# Mutating a nanobody against Ruegeria HisA1

The target is 1-(5-phosphoribosyl)-5-[(5-phosphoribosylamino)methylideneamino] imidazole-4-carboxamide isomerase 1 (HisA1) from Ruegeria sp.

Target sequence: MMIYPTMELLDGRCVTLDKGNLDAPMIWHVDPVETAKGFAEAGAEWMHLTDFNALQGDSSNQDLVEELIRTAGLPIQLGGGIRSREQAEFWIEKGVGRVVIGTMAAYDPAAVAELAKYYPDQVVLAVDVWQGQVMTEGWRKSGAWTPEAFVKAFGNAPFAGILVTDIDSDMSDLDAQLGLISGLAEQAHSPVIASGVVRSKDDISRLKYLPNISGALVGRALFNKTITLEEAMETAQPNPEPVAEFL

Starting nanobody, numbered sequentially along the chain: EVQLVESGGGLVQPGGSLTLSCAASGFTVSSNYLAWYRQAPGKKRELVAGITSGGSTVYMDSVKGRFTISRDNAKNSVYLQMNSLRAEDTAVYYCATYEQTGSYTFDYWGQGTLVTVSS

In silico complex, binder last:
Amino acid sequence: MMIYPTMELLDGRCVTLDKGNLDAPMIWHVDPVETAKGFAEAGAEWMHLTDFNALQGDSSNQDLVEELIRTAGLPIQLGGGIRSREQAEFWIEKGVGRVVIGTMAAYDPAAVAELAKYYPDQVVLAVDVWQGQVMTEGWRKSGAWTPEAFVKAFGNAPFAGILVTDIDSDMSDLDAQLGLISGLAEQAHSPVIASGVVRSKDDISRLKYLPNISGALVGRALFNKTITLEEAMETAQPNPEPVAEFL
Amino acid sequence: EVQLVESGGGLVQPGGSLTLSCAASGFTVSSNYLAWYRQAPGKKRELVAGITSGGSTVYMDSVKGRFTISRDNAKNSVYLQMNSLRAEDTAVYYCATYEQTGSYTFDYWGQGTLVTVSS
């Protein structure tokens, strides 16, 4: 299972949001560029980057994001404010490894499915869930979709991944969060990446045993030093050859 | 004790230039994210420009290409060079940083310096 060290930006700062609340960010006193280089030095194969200013239509972080793409030393999957093919192509031309698309996919699934076909291995579908509904516009608006119907609408479109986030922290039962992610992974035709469920090393161990979970984002737990990136990646390593398959 | 002292505000004509300075004490500017914010009357405080400890910069769209944030580690200071000033740049400008220790609560703010762009 792949670990995606995760960086979230607001006003040029690394942040963590509680339930997506932009008015009360938890701010981390770290340099974004040096932090991303640290992810590469620890041996991460990918990082995930979310631009919360861009989610609000604010391009204040653009030069910083471009610098991260050039200098971090590992491929980046980038989310935030990608609302058109032209915007997706802008970032691909800047050298981003993958674009993460949510709102556009909710409003025009056919266009995003076509984009995934045109840019193989470069488009990630974002499925942001609040109380059984797919959220759009930076988690501010409930869409017309259940998570299951949303994923199904794309058929077998060749996404690089399907990123599932449960943003309702009042669903603090980890089993319910894992049930949602596992249920979507059963019907998905692309690898599923879990978001918002890793608080400790034990959560990585639980995700590793779920079928069709290809990766997990680890953000808050790295920044508050609950787990090191090296520990997260070591815990996520594939299991030895299973004997139980013989029954 | 952490302090931030802004200077360099004033009255300037449209198209003019000003340099704002932020002198820091009680911490090292090279270790912190520092930013300039502004607040016009009746508006929310908004980010203008920021600089990371590694020297990466961010700018709001309306100031890109006109404003430049910079840092002088030897003087423990941060600057905002403002060129091609417009009436909409009229605001109180604040220098800000945040505490590096375990509580992730904000924020040290200066008292602000007034910039007035008027013909």
């Amino acid at each position: 299972m792949m670990i995606y060290p995760t960086m979230e930006l607001l006003d040029g700062r690394c942040v963590t949001l509680d339930k997506g609340n932009l008015d009360a960010p938890m701010i981390w006193h770290v340099d974004p560029v040096e932090t991303a280089k640290g992810f590469a030095e620890a041996g991460a194969e990918w990082m995930h980057l979310t631009d919360f200013n861009a989610l609000q239509g604010d391009s204040s972080n653009q030069d910083l994001v471009e610098e991260l793409i050039r200098t971090a030393g590992l491929p980046i999957q980038l989310g935030g404010g990608i609302r058109s093919r032209e915007q997706a192509e802008f970032w691909i031309e800047k050298g981003v490894g993958r674009v993460v698309i949510g709102t556009m996919a909710a409003y025009d699934p056919a266009a995003v499915a076509e984009l995934a076909k045109y840019y193989p291995d470069q488009v990630v579908l974002a499925v942001d869930v609040w109380q059984g509904q797919v959220m759009t516009e930076g988690w501010r608006k409930s869409g017309a979709w259940t998570p299951e119907a949303f994923v199904k609408a794309f058929g077998n479109a060749p996404f690089a991944g399907i990123l599932v986030t449960d943003i309702d922290s009042d669903m603090s039962d980890l089993d319910a969060q894992l049930g949602l992610i596992s249920g979507l992974a059963e019907q998905a035709h692309s690898p599923v990446i879990a978001s918002g469920v890793v608080r400790s090393k034990d959560d990585i161990s639980r995700l590793k045993y779920l079928p069709n979970i290809s990766g997990a984002l680890v953000g808050r737990a790295l920044f508050n030093k609950t787990i090191t990136l090296e520990e997260a990646m070591e815990t996520a390593q594939p299991n030895p050859e299973p004997v139980a398959e013989f029954l | 004790e952490v302090q931030l002292v802004e200077s360099g505000g004033g009255l300037v004509q449209p198209g003019g230039s000003l340099t704002l300075s932020c002198a820091a004490s009680g911490f090292t500017v090279s270790s912190n994210y520092l930013a300039w914010y502004r607040q016009a009357p009746g508006k929310k405080r908004e980010l203008v420009a920021g600089i990371t400890s590694g020297g990466s910069t961010v700018y709001m769209d309306s100031v890109k290409g006109r404003f430049t944030i910079s840092r002088d580690n030897a003087k423990n200071s941060v600057y905002l060079q403002m060129n091609s000033l417009r009436a909409e740049d009229t605001a109180v400008y604040y220098c800000a940083t945040y505490e590096q220790t375990g509580s992730y609560t904000f924020d040290y703010w200066g008292q602000g310096t007034l910039v007035t762009v008027s013909s």

All structures and binding effects here are computed predictions, not experimental measurements.

## Trial 1: S56D/Q100A/Y104V

With S56D/Q100A/Y104V, the binder is predicted to bind just as poorly as the starting design. The mutations add a negative charge to CDR2 and shrink two CDR3 side chains. Neither design settles reliably on the target, so there are no contacts to compare, and the starting design stays.

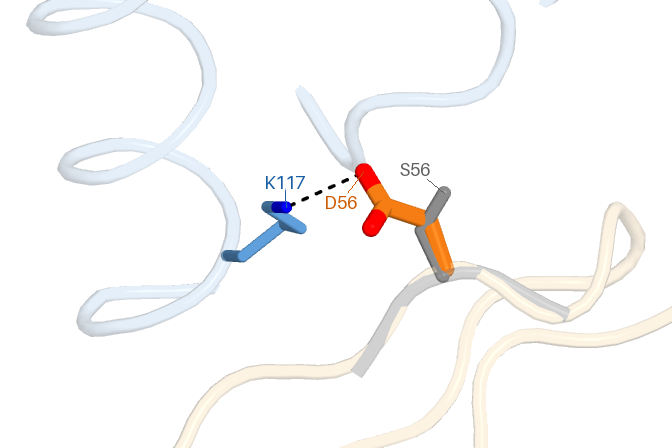
Binder S56D near target Lys117, with the old binder laid onto the new pose, the old side chain gray, the new one orange and the target blue. Here and below, any dashes link polar atoms that lie close in one sampled model; some don't hold up in repeat predictions, and the text doesn't count them.

## Trial 2: V58S/Y59N/Y104W

The model suggests that V58S/Y59N/Y104W leaves affinity as poor as before. Two CDR2 residues become small and polar, and CDR3 gains a larger aromatic ring. Still no dependable binding mode appears, and the mutations are dropped.

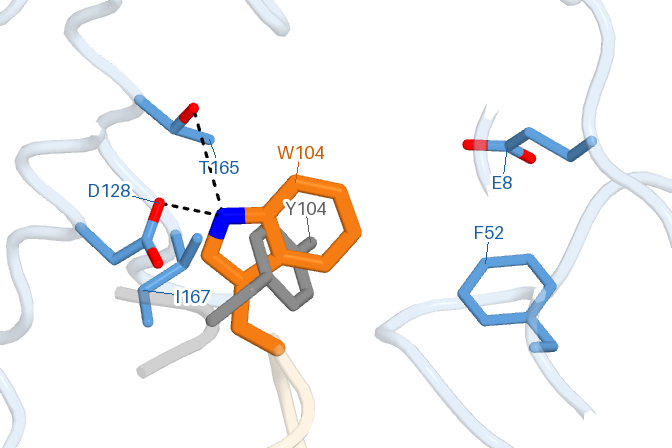
Binder Y104W with target Glu8, Phe52, Asp128, Thr165 and Ile167, the old binder overlaid on the new pose.

## Trial 3: E99T/T101V/Y104K

The predicted effect of E99T/T101V/Y104K is strongly favorable for binding. CDR3 loses an acid and trades an aromatic ring for a positive charge, and the nanobody now takes up a defined position.

Binder Thr99 only grazes target His29, binder Lys104 brushes target Met26, and binder Val101 has no lasting partner. Such light contacts do not explain so large a gain, and no single mutation can be credited. All three carry forward in the best design so far.

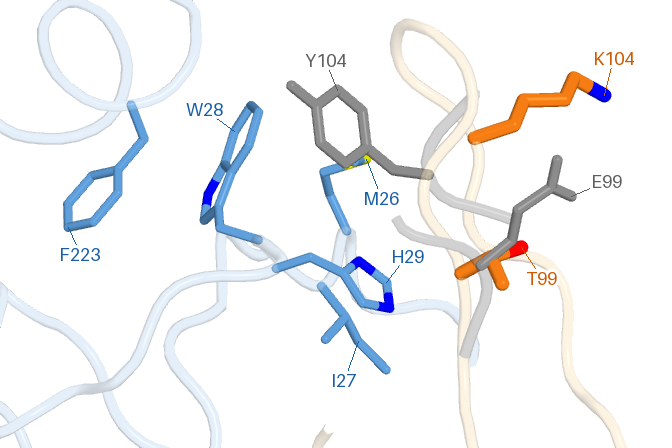
Binder Y104K and E99T beside target Met26, Ile27, Trp28, His29 and Phe223.

## Trial 4: T99S/V101E/D107V

The interface with T99S/V101E/D107V is predicted to be far worse than that of the best design so far. Of these CDR3 residues, only Thr99 had even a light contact, with target His29, yet the defined pose disappears. The cause may be indirect, perhaps a change in loop shape. Nothing is kept.

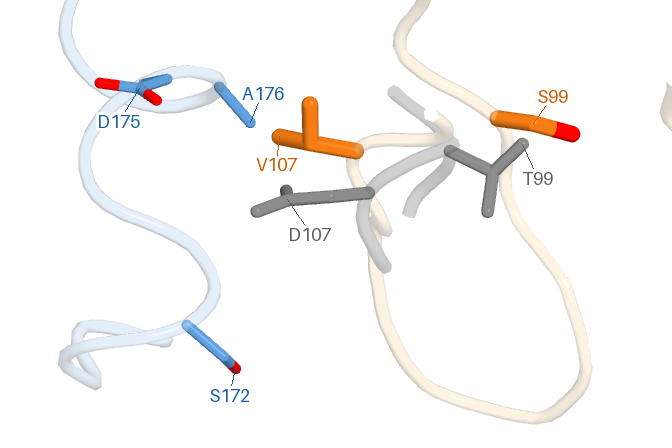
Binder D107V and T99S with target Ser172, Asp175 and Ala176, the old binder overlaid on the new pose.

## Trial 5: N32D/T99S/V101E

My read on N32D/T99S/V101E is a large predicted loss in affinity. Binder Asn32, in CDR1, had no steady hold on the target, but again the nanobody cannot be placed reliably. Suspicion falls on T99S and V101E, shared with the previous trial, though neither is isolated. The trial 3 design stands.

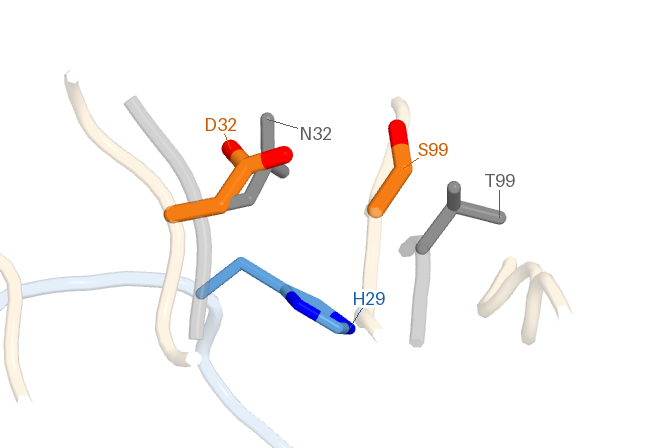
Binder T99S and N32D near target His29.

## Trial 6: T99S/V101E/D107E

T99S/V101E/D107E makes predicted binding weaker. Binder position 107 keeps its negative charge, and the nanobody does dock, but differently. The light touch of binder residue 99 on target His29 is gone, and none of the new side chains engages the target steadily. These mutations are discarded.

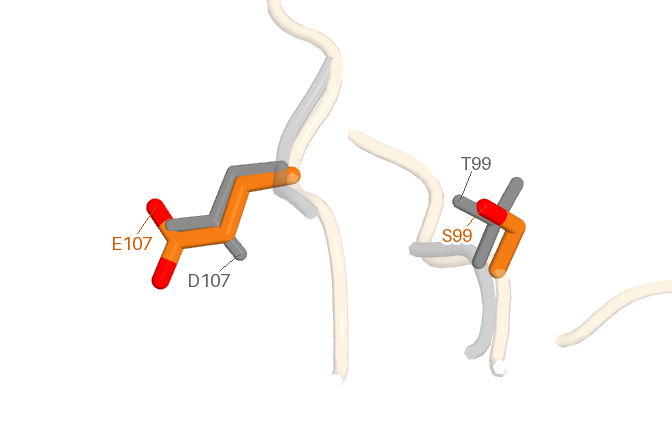
Binder T99S and D107E, the old binder overlaid on the new pose, with no target residue close enough to draw.

## Trial 7: S53H/K64R/V101E/S103E

If S53H/K64R/V101E/S103E is introduced, the binder is expected to bind better. In CDR2, Ser53 only skimmed target Asp31, whereas the larger His53 rests against target His29, Val30 and Asp31 and hydrogen-bonds to the Val30 backbone. Framework Lys64 brushed target Ser59 and Gln62; arginine, with its broad guanidinium group, hydrogen-bonds to the Ser59 backbone and forms a salt bridge with target Asp63.

In CDR3, Ser103 grazed target Met26. The longer, acidic Glu103 lies against target Trp28 and Asn224, hydrogen-bonds to the latter and pairs with target Arg220. Unchanged binder Tyr98 also gains packing and a backbone hydrogen bond with target Trp28. Any of these could contribute, and all four mutations carry forward.

Binder residue 101 still has no steady partner. Since glutamate is tolerated there, T99S becomes the likelier common problem in trials 4 to 6, perhaps because threonine's branch supports the loop.

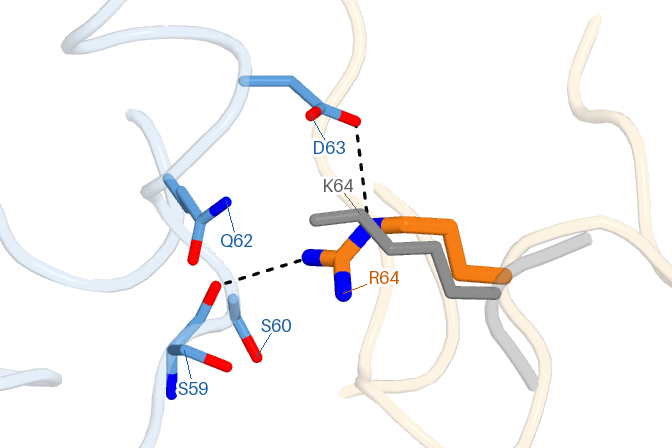
Binder K64R beside target Ser59, Ser60, Gln62 and Asp63.

## Trial 8: N32Q/H53Q/A96V

The model suggests that N32Q/H53Q/A96V leaves affinity far lower than before. Binder Asn32 lightly touched target His29, binder His53 covered target residues 29 to 31, and binder Ala96 had no steady contact. No reliable pose survives, so the contacts cannot assign blame. The trial 7 design stays.

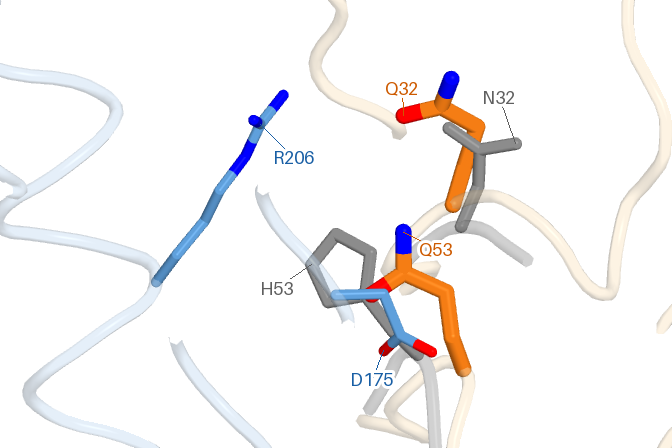
Binder H53Q and N32Q with target Asp175 and Arg206, the old binder overlaid on the new pose.

## Trial 9: M60R/A96V

The predicted effect of M60R/A96V is roughly neutral. Binder Arg60 grazes target Ser60 as methionine did, and binder Val96 finds no partner. Elsewhere, binder Tyr98 gains a hydrogen bond to target Arg13, while binder Tyr33, His53 and Asp61 lose interactions with target Asp11, Val30 and Ser59, respectively. These shifts may offset one another. Neither mutation is adopted here.

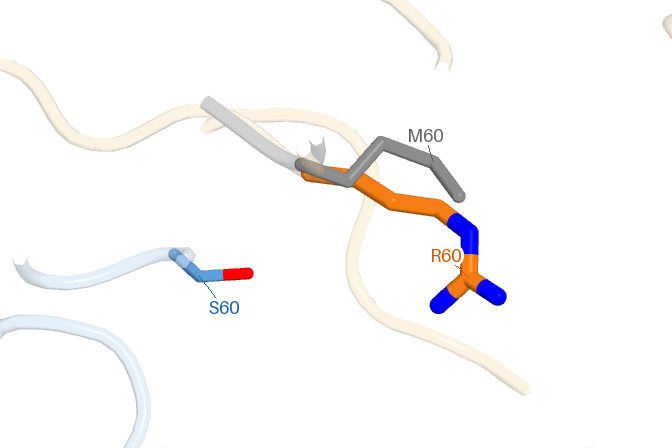
Binder M60R beside target Ser60.

## Trial 10: H53Q/A96V/D107Y

The modelled interface with H53Q/A96V/D107Y is far worse than that of the best design so far. The binder gives up the histidine ring that lay on target residues 29 to 31, and a bulky aromatic replaces a CDR3 acid that had no steady target contact. Without a trustworthy pose, the cause remains unclear. The set is dropped.

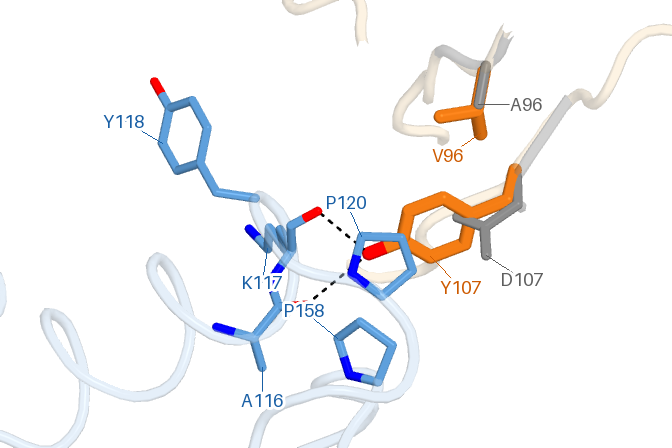
Binder D107Y and A96V with target Ala116, Lys117, Tyr118, Pro120 and Pro158, the old binder overlaid on the new pose.

## Trial 11: H53Q/M60R/A96V

I read H53Q/M60R/A96V as a slight predicted gain in affinity. Binder Gln53 covers less of the target than histidine, but keeps the hydrogen bond to the target's Val30 backbone and the packing against Asp31. Binder Arg60 only brushes target Ser60, and binder Val96 has no lasting contact. Binder Tyr98 trades its contacts with target Trp28 and His29 for a hydrogen bond to target Arg13. All three mutations carry forward.

Only H53Q separates this design from trial 9, so glutamine seems mildly helpful here, though the contacts do not show why. H53Q/A96V also appeared in trials 8 and 10, making N32Q and D107Y the suspects there, although those designs also lacked Arg60.

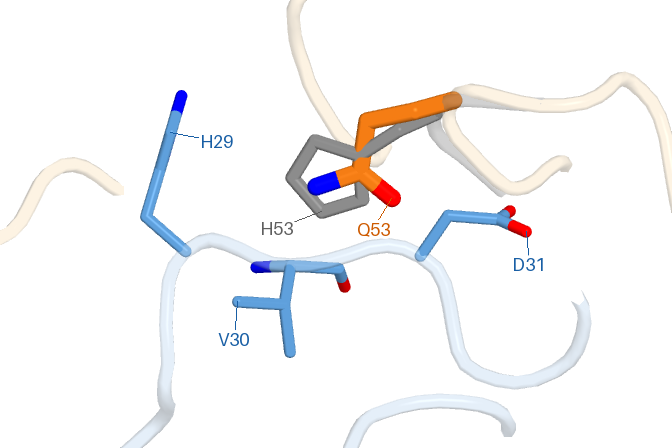
Binder H53Q beside target His29, Val30 and Asp31.

## Trial 12: V58L/T105E

V58L/T105E makes predicted binding much weaker. Binder Val58 nestled against target Gly12 and Leu64, while binder Thr105 lay against target Ile27 and hydrogen-bonded to its backbone. Now the defined pose is lost. Leucine may be too large for the first site, or glutamate ill-suited to the hydrophobic neighbor at the second. Neither is kept.

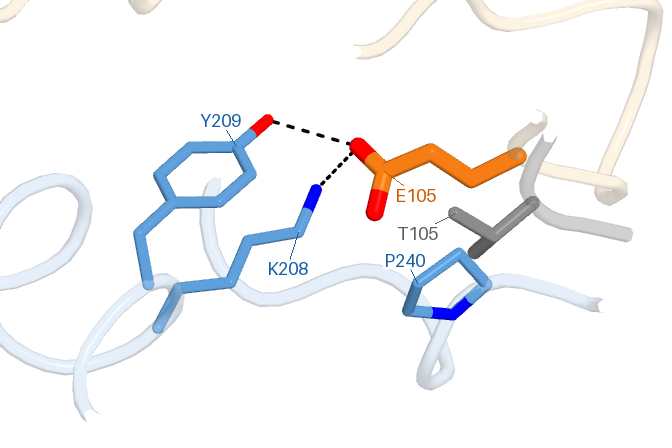
Binder T105E with target Lys208, Tyr209 and Pro240, the old binder overlaid on the new pose.

## Trial 13: R60M/T99K

With R60M/T99K, the binder is expected to bind about equally well. Binder residue 60 still skims target Ser60, binder Lys99 loses threonine's touch on target His29, and binder Glu103 loses its salt bridge to target Arg220. That bridge seems dispensable here. Lysine's acceptance also shows that position 99 does not require a branched side chain, leaving any harm from serine unexplained. The trial 11 design stays.

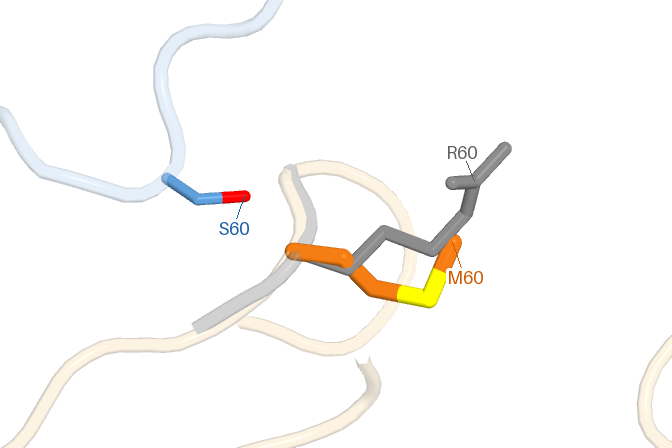
Binder R60M beside target Ser60.

## Trial 14: G50A/R60M

The model suggests that G50A/R60M leaves affinity about where it was. The added methyl of binder Ala50 just reaches target Asp11, and binder Met60 grazes target Ser60 as arginine did. Other contacts shuffle: target His29, for example, hydrogen-bonds to binder Asn32 instead of the binder's Ser31 backbone. Neither mutation is kept.

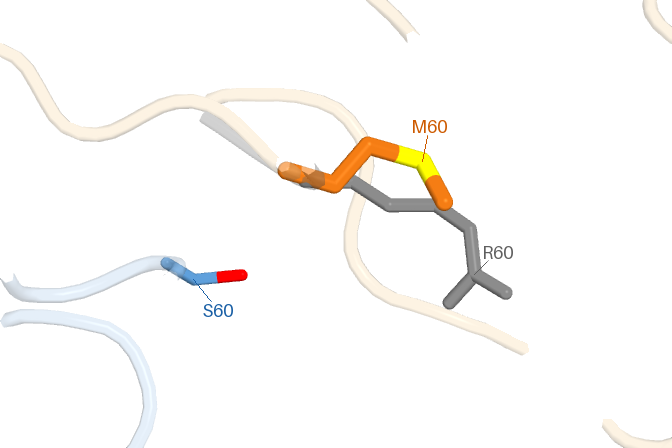
Binder R60M near target Ser60.

## What the target wants from a binder

The overall best is the trial 11 design, predicted to bind far better than the start, from which it differs by S53Q/M60R/K64R/A96V/E99T/T101E/S103E/Y104K.

Final sequence: EVQLVESGGGLVQPGGSLTLSCAASGFTVSSNYLAWYRQAPGKKRELVAGITQGGSTVYRDSVRGRFTISRDNAKNSVYLQMNSLRAEDTAVYYCVTYTQEGEKTFDYWGQGTLVTVSS

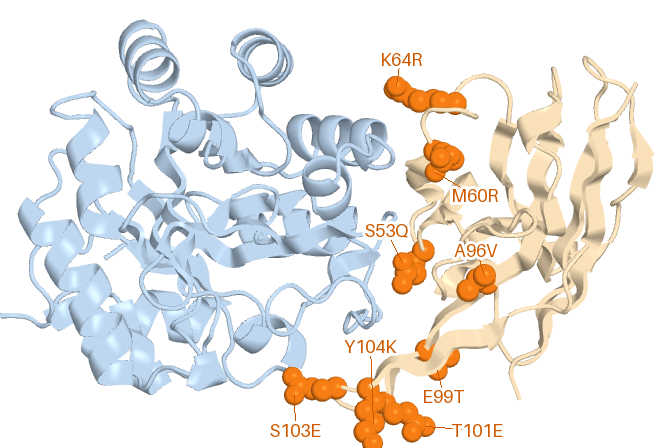
The final complex, with the target pale blue, the binder pale orange and side chains that differ from the start as orange spheres.

The predictions favor a binder that follows the target loop from Met26 to Asp31, combining packing with hydrogen bonds to its backbone. Binder Thr105, Gln100 and Gln53 bond to the backbone of target Ile27, His29 and Val30, respectively, and histidine also serves at 53. Binder Ser31 and Asn32 meet target His29, while binder Thr52 and Gly54 bond to target Asp31.

Alongside, the favored design covers target Asp11 to Arg13 with aromatic and hydrophobic side chains: binder Tyr33, Tyr37, Leu47, Val58 and Tyr98. It also places arginine at binder position 64, facing target Asp63, and glutamate at 103, reaching target Trp28, Arg220 and Asn224, although neither was tested alone. Binder position 60 accepts methionine or arginine.

The predictions disfavor replacing the binder's compact Val58 and Thr105 together with leucine and glutamate. They also suggest caution with serine at 99 and with changes to Asn32 or Asp107, though each was tried only in combination. Even residues with little target contact may help hold the binding loops in place.